# Nanobody replacements against an ArsR family regulator

The target was an ArsR family transcriptional regulator from Thermoprotei.

Target sequence: MTSNIKKDFIERVLSSPGRYRVLKYLLINGGGNINKISRELDLSYSLVKKYLEEMISVGIVEEIRLGRTRYFTPVWTDPRLRILKELIDSEREE

Starting nanobody, numbered sequentially along the chain: QVQLQESGGGLVQAGGSLRVSCAASGRTFSISMEAWFRQAPGKEREFLAAMNWFDGTHYGDSVRGRFTISRDYAKNSVDLQLDGLRPEDTAVYYCAAYVSRRGYRSTQAEAYWGQGTQVTVSS

Folding the sequences together gives this model.
Amino acid sequence: MTSNIKKDFIERVLSSPGRYRVLKYLLINGGGNINKISRELDLSYSLVKKYLEEMISVGIVEEIRLGRTRYFTPVWTDPRLRILKELIDSEREE
Amino acid sequence: QVQLQESGGGLVQAGGSLRVSCAASGRTFSISMEAWFRQAPGKEREFLAAMNWFDGTHYGDSVRGRFTISRDYAKNSVDLQLDGLRPEDTAVYYCAAYVSRRGYRSTQAEAYWGQGTQVTVSS
Repeated sequence: MTSNIKKDFIERVLSSPGRYRVLKYLLINGGGNINKISRELDLSYSLVKKYLEEMISVGIVEEIRLGRTRYFTPVWTDPRLRILKELIDSEREE
Repeated sequence: QVQLQESGGGLVQAGGSLRVSCAASGRTFSISMEAWFRQAPGKEREFLAAMNWFDGTHYGDSVRGRFTISRDYAKNSVDLQLDGLRPEDTAVYYCAAYVSRRGYRSTQAEAYWGQGTQVTVSS
């Protein structure tokens, strides 16, 4: 049953430095577009796009169309993301 | 169920300024992003600026740094400051709110739109 892979994706993201960096960026900034994320994280456009699409397929990120720009935002109703955001914020406040 | 009310539009001379405001009511805790757009007659709706749940901002390329989005915490509104206005800025300005939806078959937030507020810039 392949659904276990989808259910475990949040754990895989936390153990993947590149995927974690993208998710952390979204949680700190509340979202972003691929070009800005790529520039600020020094990751290729295609890699950022791949990671965002994976996170959409797991249901932790959603896309908002802002004119011609694809904007990606965390699914804030997901309690796992709220917990992760609080952890990230607690580390940045020291 | 989110309702949006824009205000602050009007007639202004070129070079002038206006502040348009978007007040949200209803189930506002579910809003993931609020945005401003404009649409002039015969043109496509144009993205101007957005503010996310944590007050992070994103601007469209067309604003040239003349427009500033901000949150007024006392009024619970998202405002767009329009500076250096020119006749080509004449349009209906719309507020949008994006509400997150959960489901493995849905990848897009649901959008709610205000009625718009007219901004007219005369020479």

All structures, and all verdicts on whether binding rose, fell or held, were computed rather than measured.

## Design 1: A50P/G56Y/R102E/A109S

The A50P/G56Y/R102E/A109S variant was predicted to bind far worse than the starting nanobody, which remained the incumbent. Binder A50 had rested against target L66, R102 against target T77, and A109 against target E62 and I64. G56 had no stable partner. The variant could not be placed reliably, so its contacts were unknown. Proline may have distorted the start of CDR2, but no replacement could be blamed individually.

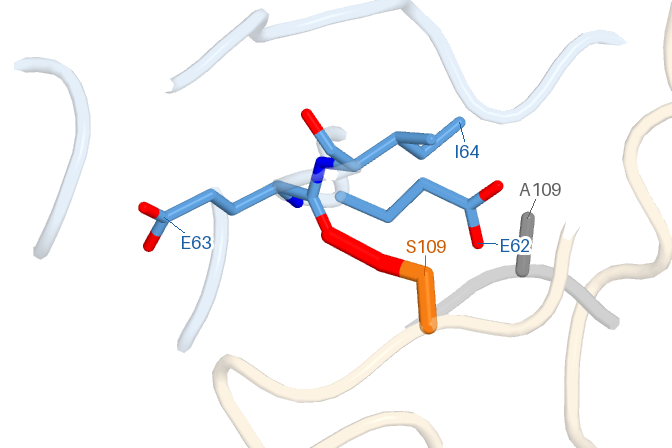
A109S beside target E62, E63 and I64, with the old side chain gray, the new one orange and target residues blue. The close-ups each come from a single predicted structure, whose polar contacts are dashed; only those that persist from model to model count as bonds in the text.

## Design 2: M33D/N52V/G56S/R102T

M33D/N52V/G56S/R102T badly hurt predicted binding and left no trustworthy pose. In the incumbent, M33 lay against target I64, L66 and Y71, while N52 hydrogen-bonded to target Y71 and the backbone of N29. Aspartate would have brought charge to a largely hydrophobic patch, and a valine side chain could make neither hydrogen bond. Either might have contributed.

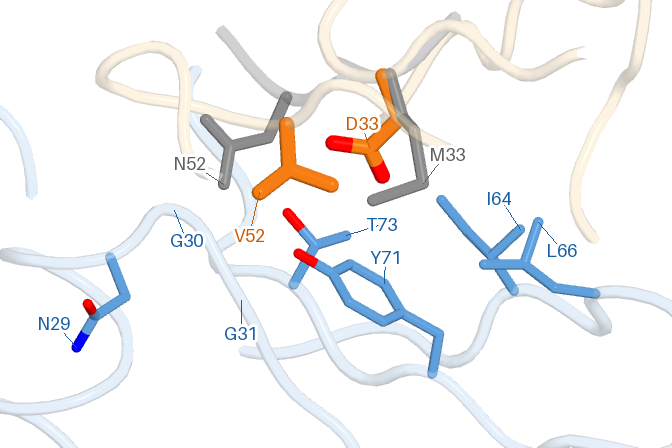
M33D and N52V, laid onto the earlier pose, near target N29, I64, L66 and Y71.

## Design 3: S32Q/A50W/G56L/Y98I

Compared with the incumbent, S32Q/A50W/G56L/Y98I was predicted to reduce affinity sharply. Binder S32 had only grazed the target, whereas A50 and Y98 both met target L66, and Y98 also reached target I64. No dependable pose emerged. Tryptophan may have been too large for the space alanine had occupied.

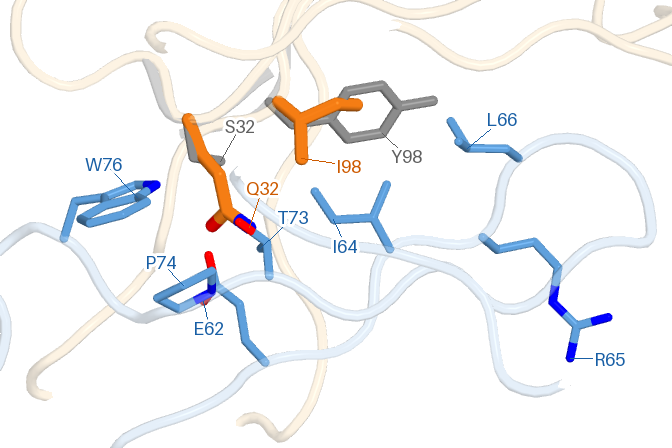
S32Q and Y98I, laid onto the earlier pose, near target I64, L66, T73 and W76.

## Design 4: S100D/R102A

The S100D/R102A pair fell far short of the incumbent in the predictions. Binder S100 had hydrogen-bonded to target E62, and R102 had touched target T77. Aspartate beside glutamate suggested charge repulsion, although the new pose was too uncertain to confirm it, and losing the arginine might also have mattered.

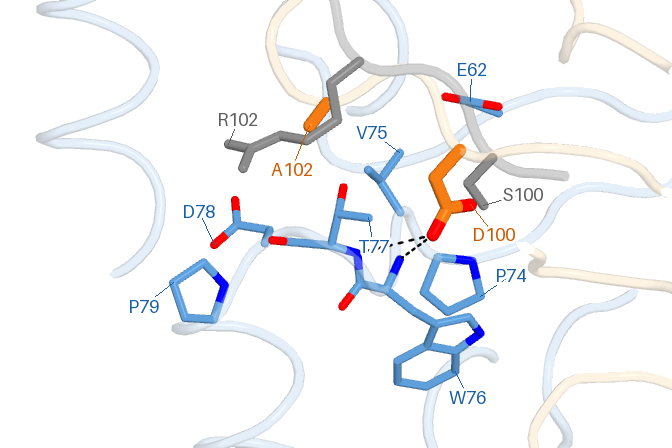
S100D and R102A near target E62, W76, T77 and D78.

## Design 5: S32T/N52D/F54A/Y98R

For S32T/N52D/F54A/Y98R, modelled binding was far weaker, with no reliable placement on the target. Binder F54 had leaned on target W76 and K85, and Y98 on target I64 and L66. Arginine may have suited that hydrophobic pair poorly, while N52D removed the side chain's ability to donate hydrogen bonds.

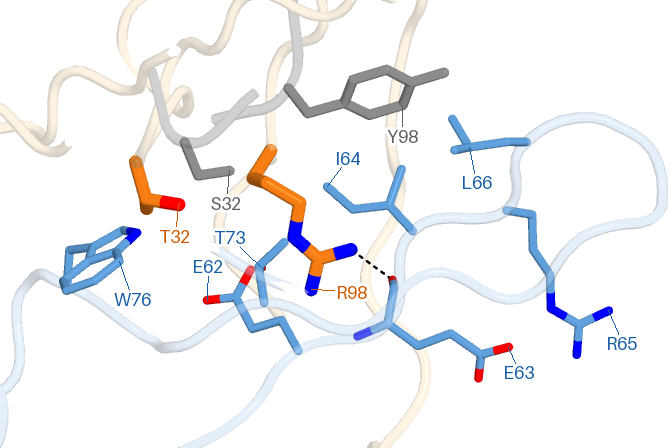
Y98R and S32T near target E62, I64, L66 and T73.

## Design 6: M33L/R101S

M33L/R101S helped predicted binding and became the incumbent. Binder L33 kept methionine's contacts with target I64, L66 and Y71, using a less flexible side chain. R101 had only brushed target E62, but S101 hydrogen-bonded to it and added backbone hydrogen bonds with target E62 and T77.

Elsewhere, binder S100 lost its hydrogen bond to target E62, and T107 its backbone bond to target E63. The exchange in CDR3 may have been favorable, but neither replacement was tested alone.

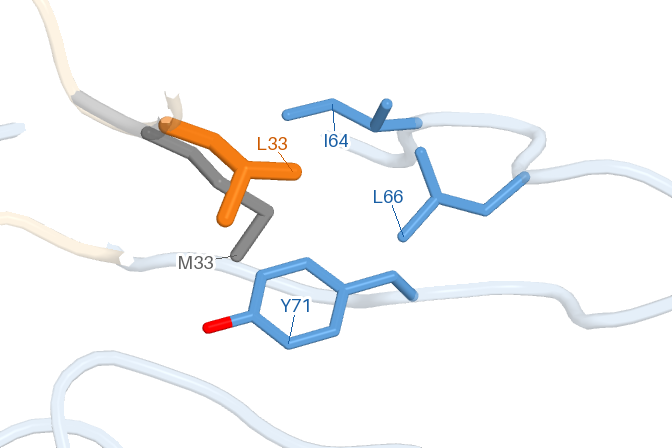
M33L beside target I64, L66 and Y71.

## Design 7: H58F

H58F was predicted to preserve the incumbent's affinity and was not adopted. Binder H58 had skimmed target N33, L66 and T69, whereas phenylalanine settled against L66, T69 and Y71. A nonpolar ring seemed suited to that surface, yet the closer packing brought no clear gain.

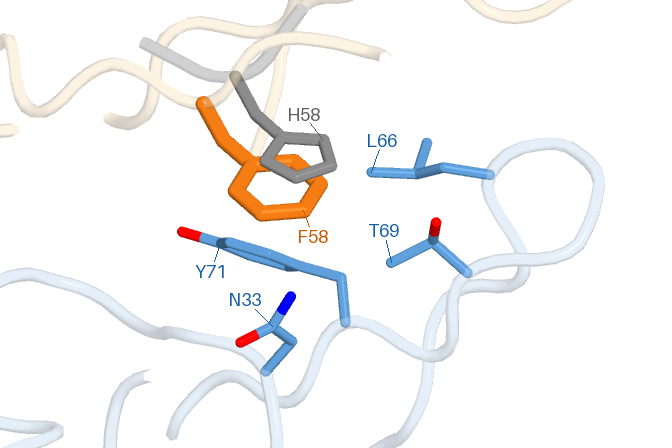
H58F beside target N33, L66, T69 and Y71.

## Design 8: N52F/S101A/R102L/A109I

The N52F/S101A/R102L/A109I set greatly underperformed the incumbent in predicted binding, and its pose was unresolved. It removed the polar side chains through which binder N52 engaged target N29 and Y71, and binder S101 engaged target E62. Those losses were plausible causes, as was crowding where binder A109 had met target I64.

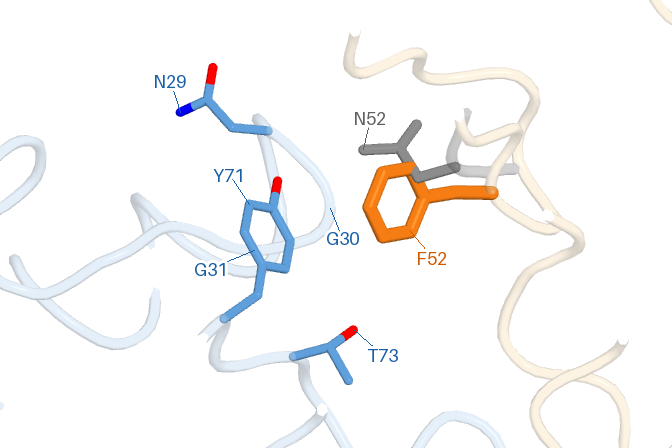
N52F near target N29, G30 and Y71.

## Design 9: S32R/L33Y/N52S/A109R

The S32R/L33Y/N52S/A109R variant was expected to bind far worse than the incumbent. Binder L33 and A109 had both contacted target I64, with S32 at its edge. Three larger side chains may have overfilled this region while serine shortened the reach of binder position 52. No credible pose was available to check either idea.

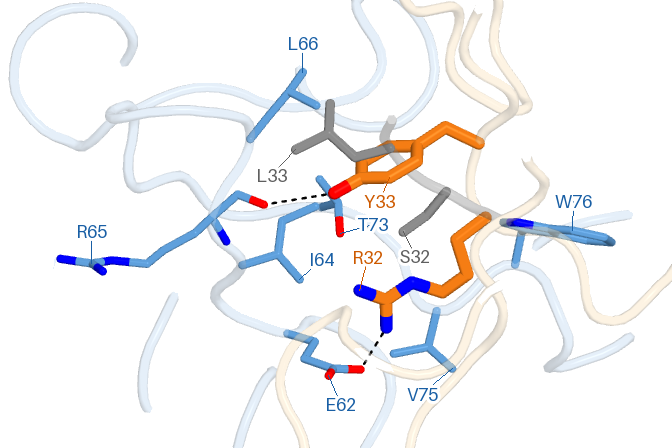
L33Y and S32R near target I64, L66, T73 and W76.

## Design 10: F54V

F54V improved predicted binding and was carried forward. Binder F54 had contacted target G30, W76 and K85, while the smaller valine lay against target N29. Neighboring binder W53 gained contact with target K85, suggesting that removing the ring let the tryptophan sit better. As the only replacement, F54V accounted for the gain.

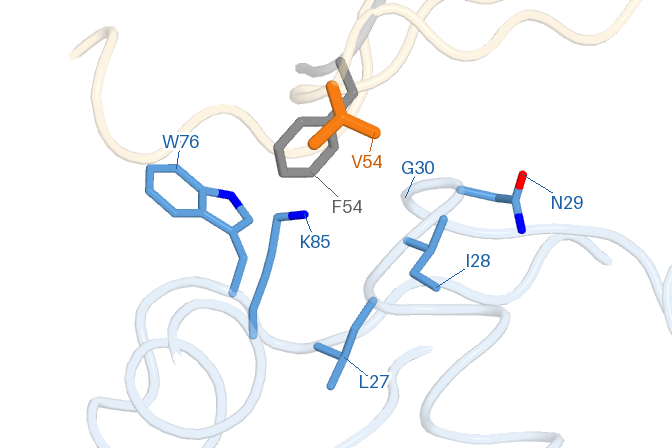
F54V near target N29, G30, W76 and K85.

## Design 11: L33F/A109M

Relative to the incumbent, L33F/A109M was predicted to lower affinity. Binder F33 retained target I64, L66 and Y71, and M109 extended beyond target I64 to E62 and T73. Other contacts appeared too, including a hydrogen bond from binder S32 to target T73. The contacts did not explain the decline, though the added bulk might have strained the fit.

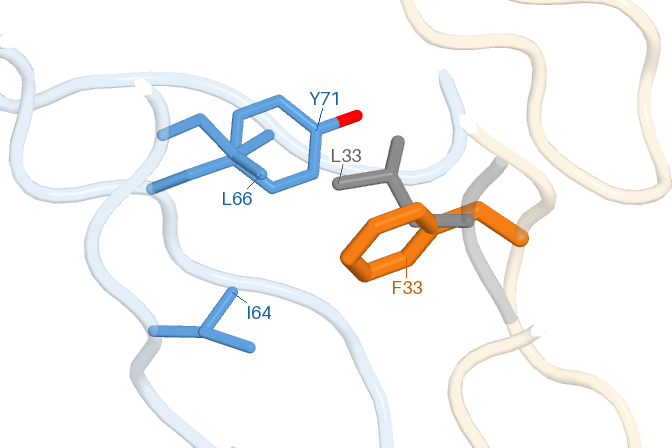
L33F beside target I64, L66 and Y71.

## Design 12: Y104R

Y104R roughly matched the incumbent in the predictions and was set aside. Binder Y104 had no persistent target contact. Arginine came close to the similarly charged target R80, and binder W53 lost its contact with target K85. Both looked unfavorable, but no clear penalty followed.

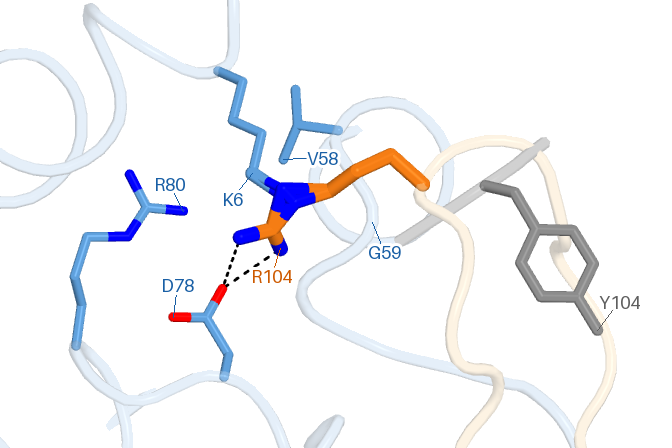
Y104R, with the old binder laid onto the new pose, near target V58, D78 and R80.

## Design 13: F29Y/N52S

With F29Y/N52S, the modelled interface bound worse. Binder position 29 had no steady partner before or after. S52 kept asparagine's hydrogen bond to the target N29 backbone and its contact with target G30, but lost the bond to target Y71. Serine was probably too short to bridge both sites. A new contact between binder Y104 and target V58 did not rescue the design.

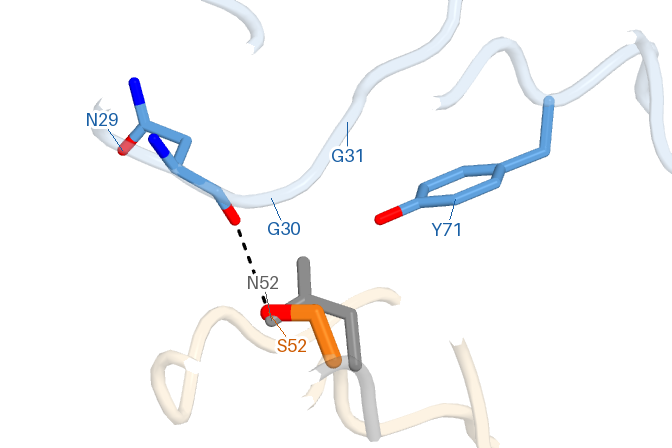
N52S beside target N29, G30, G31 and Y71.

## Design 14: S30G/H58F/Y104R/S106Y

S30G/H58F/Y104R/S106Y strengthened predicted binding, and all four replacements entered the incumbent. Binder H58 had rested on target Y71, whereas F58 covered target N33, L66, T69 and Y71. Binder G30, like the serine before it, made only glancing contact. R104 now grazed target S57, and position 106 remained without a stable partner.

Elsewhere, binder F29 gained target W76 and T77, and W53 gained target L27. Glycine may have let CDR1 bend toward the target. H58F and Y104R had each been neutral alone, the former on an earlier incumbent, so the gain might have come from the other replacements or from the combination.

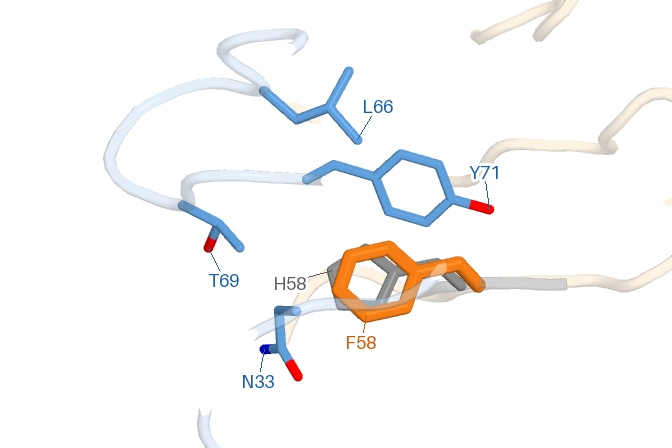
H58F with target N33, L66, T69 and Y71.

## Design 15: S32L/Y98I

S32L/Y98I was predicted to weaken affinity relative to the incumbent. Binder L32 touched target T73 as serine had. I98 kept target I64 but no longer reached L66, suggesting that tyrosine's ring was useful for spanning both. Binder F58 also lost target N33, and S101 lost a hydrogen bond to target E62.

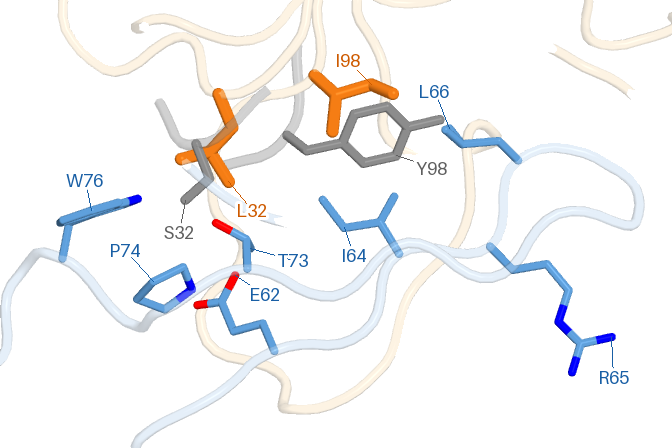
S32L and Y98I near target E62, I64, L66 and T73.

## Design 16: F58L

F58L stood about level with the incumbent in computed binding and was not kept. Of phenylalanine's contacts with target N33, L66, T69 and Y71, leucine retained only Y71, while binder S32 gained a hydrogen bond to target W76. Either that bond compensated or the ring's broader packing contributed little.

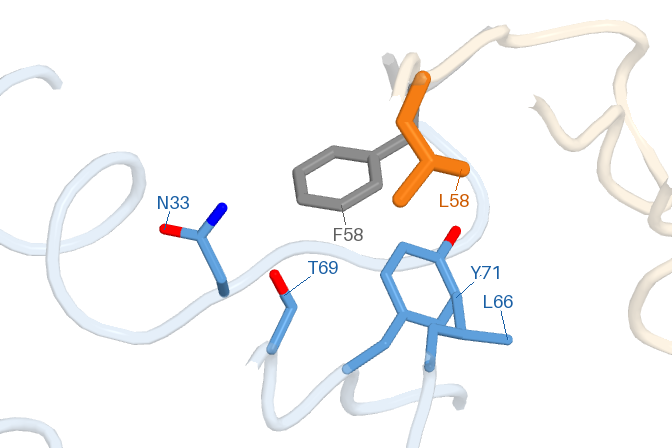
F58L beside target N33, L66, T69 and Y71.

## Final design: S30G/M33L/F54V/H58F/R101S/Y104R/S106Y

Design 14 was the best overall and was predicted to bind far better than the start, with a confidently modelled interface.

Final sequence: QVQLQESGGGLVQAGGSLRVSCAASGRTFGISLEAWFRQAPGKEREFLAAMNWVDGTFYGDSVRGRFTISRDYAKNSVDLQLDGLRPEDTAVYYCAAYVSSRGRRYTQAEAYWGQGTQVTVSS

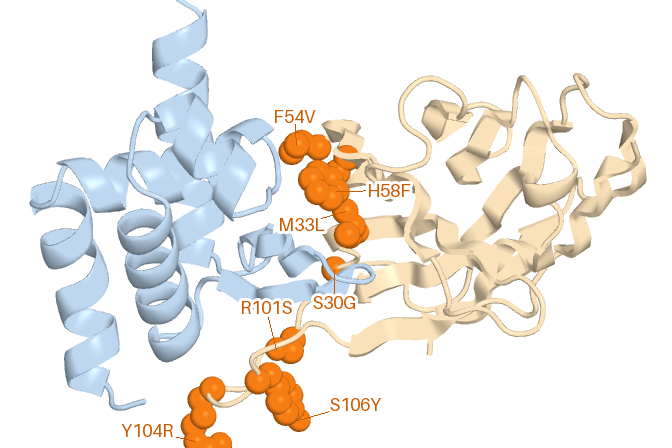
The final complex, with the target pale blue, the binder pale orange and side chains that differ from the start as orange spheres.

## What the predictions favored

The predictions favored hydrophobic cover for target strand residues I64, L66 and Y71. Binder L33 met all three, supported by Y98, F47 and a small A109. Binder position 58 was tolerant, with histidine and leucine each faring about as well as phenylalanine.

Around that patch, the preferred designs made specific hydrogen bonds. Binder N52 bridged target Y71 and the N29 backbone, and small, neutral S100 and S101 engaged target E62. Aromatic binder residues F29 and W53 lay against target W76, and valine was preferred to phenylalanine at binder position 54.

The predictions argued against charge or extra bulk at binder positions 33 and 109, an acidic residue facing target E62, and replacing binder N52 or Y98. These cautions were inferences from combined replacements. Added contacts alone were no guarantee of better predicted binding.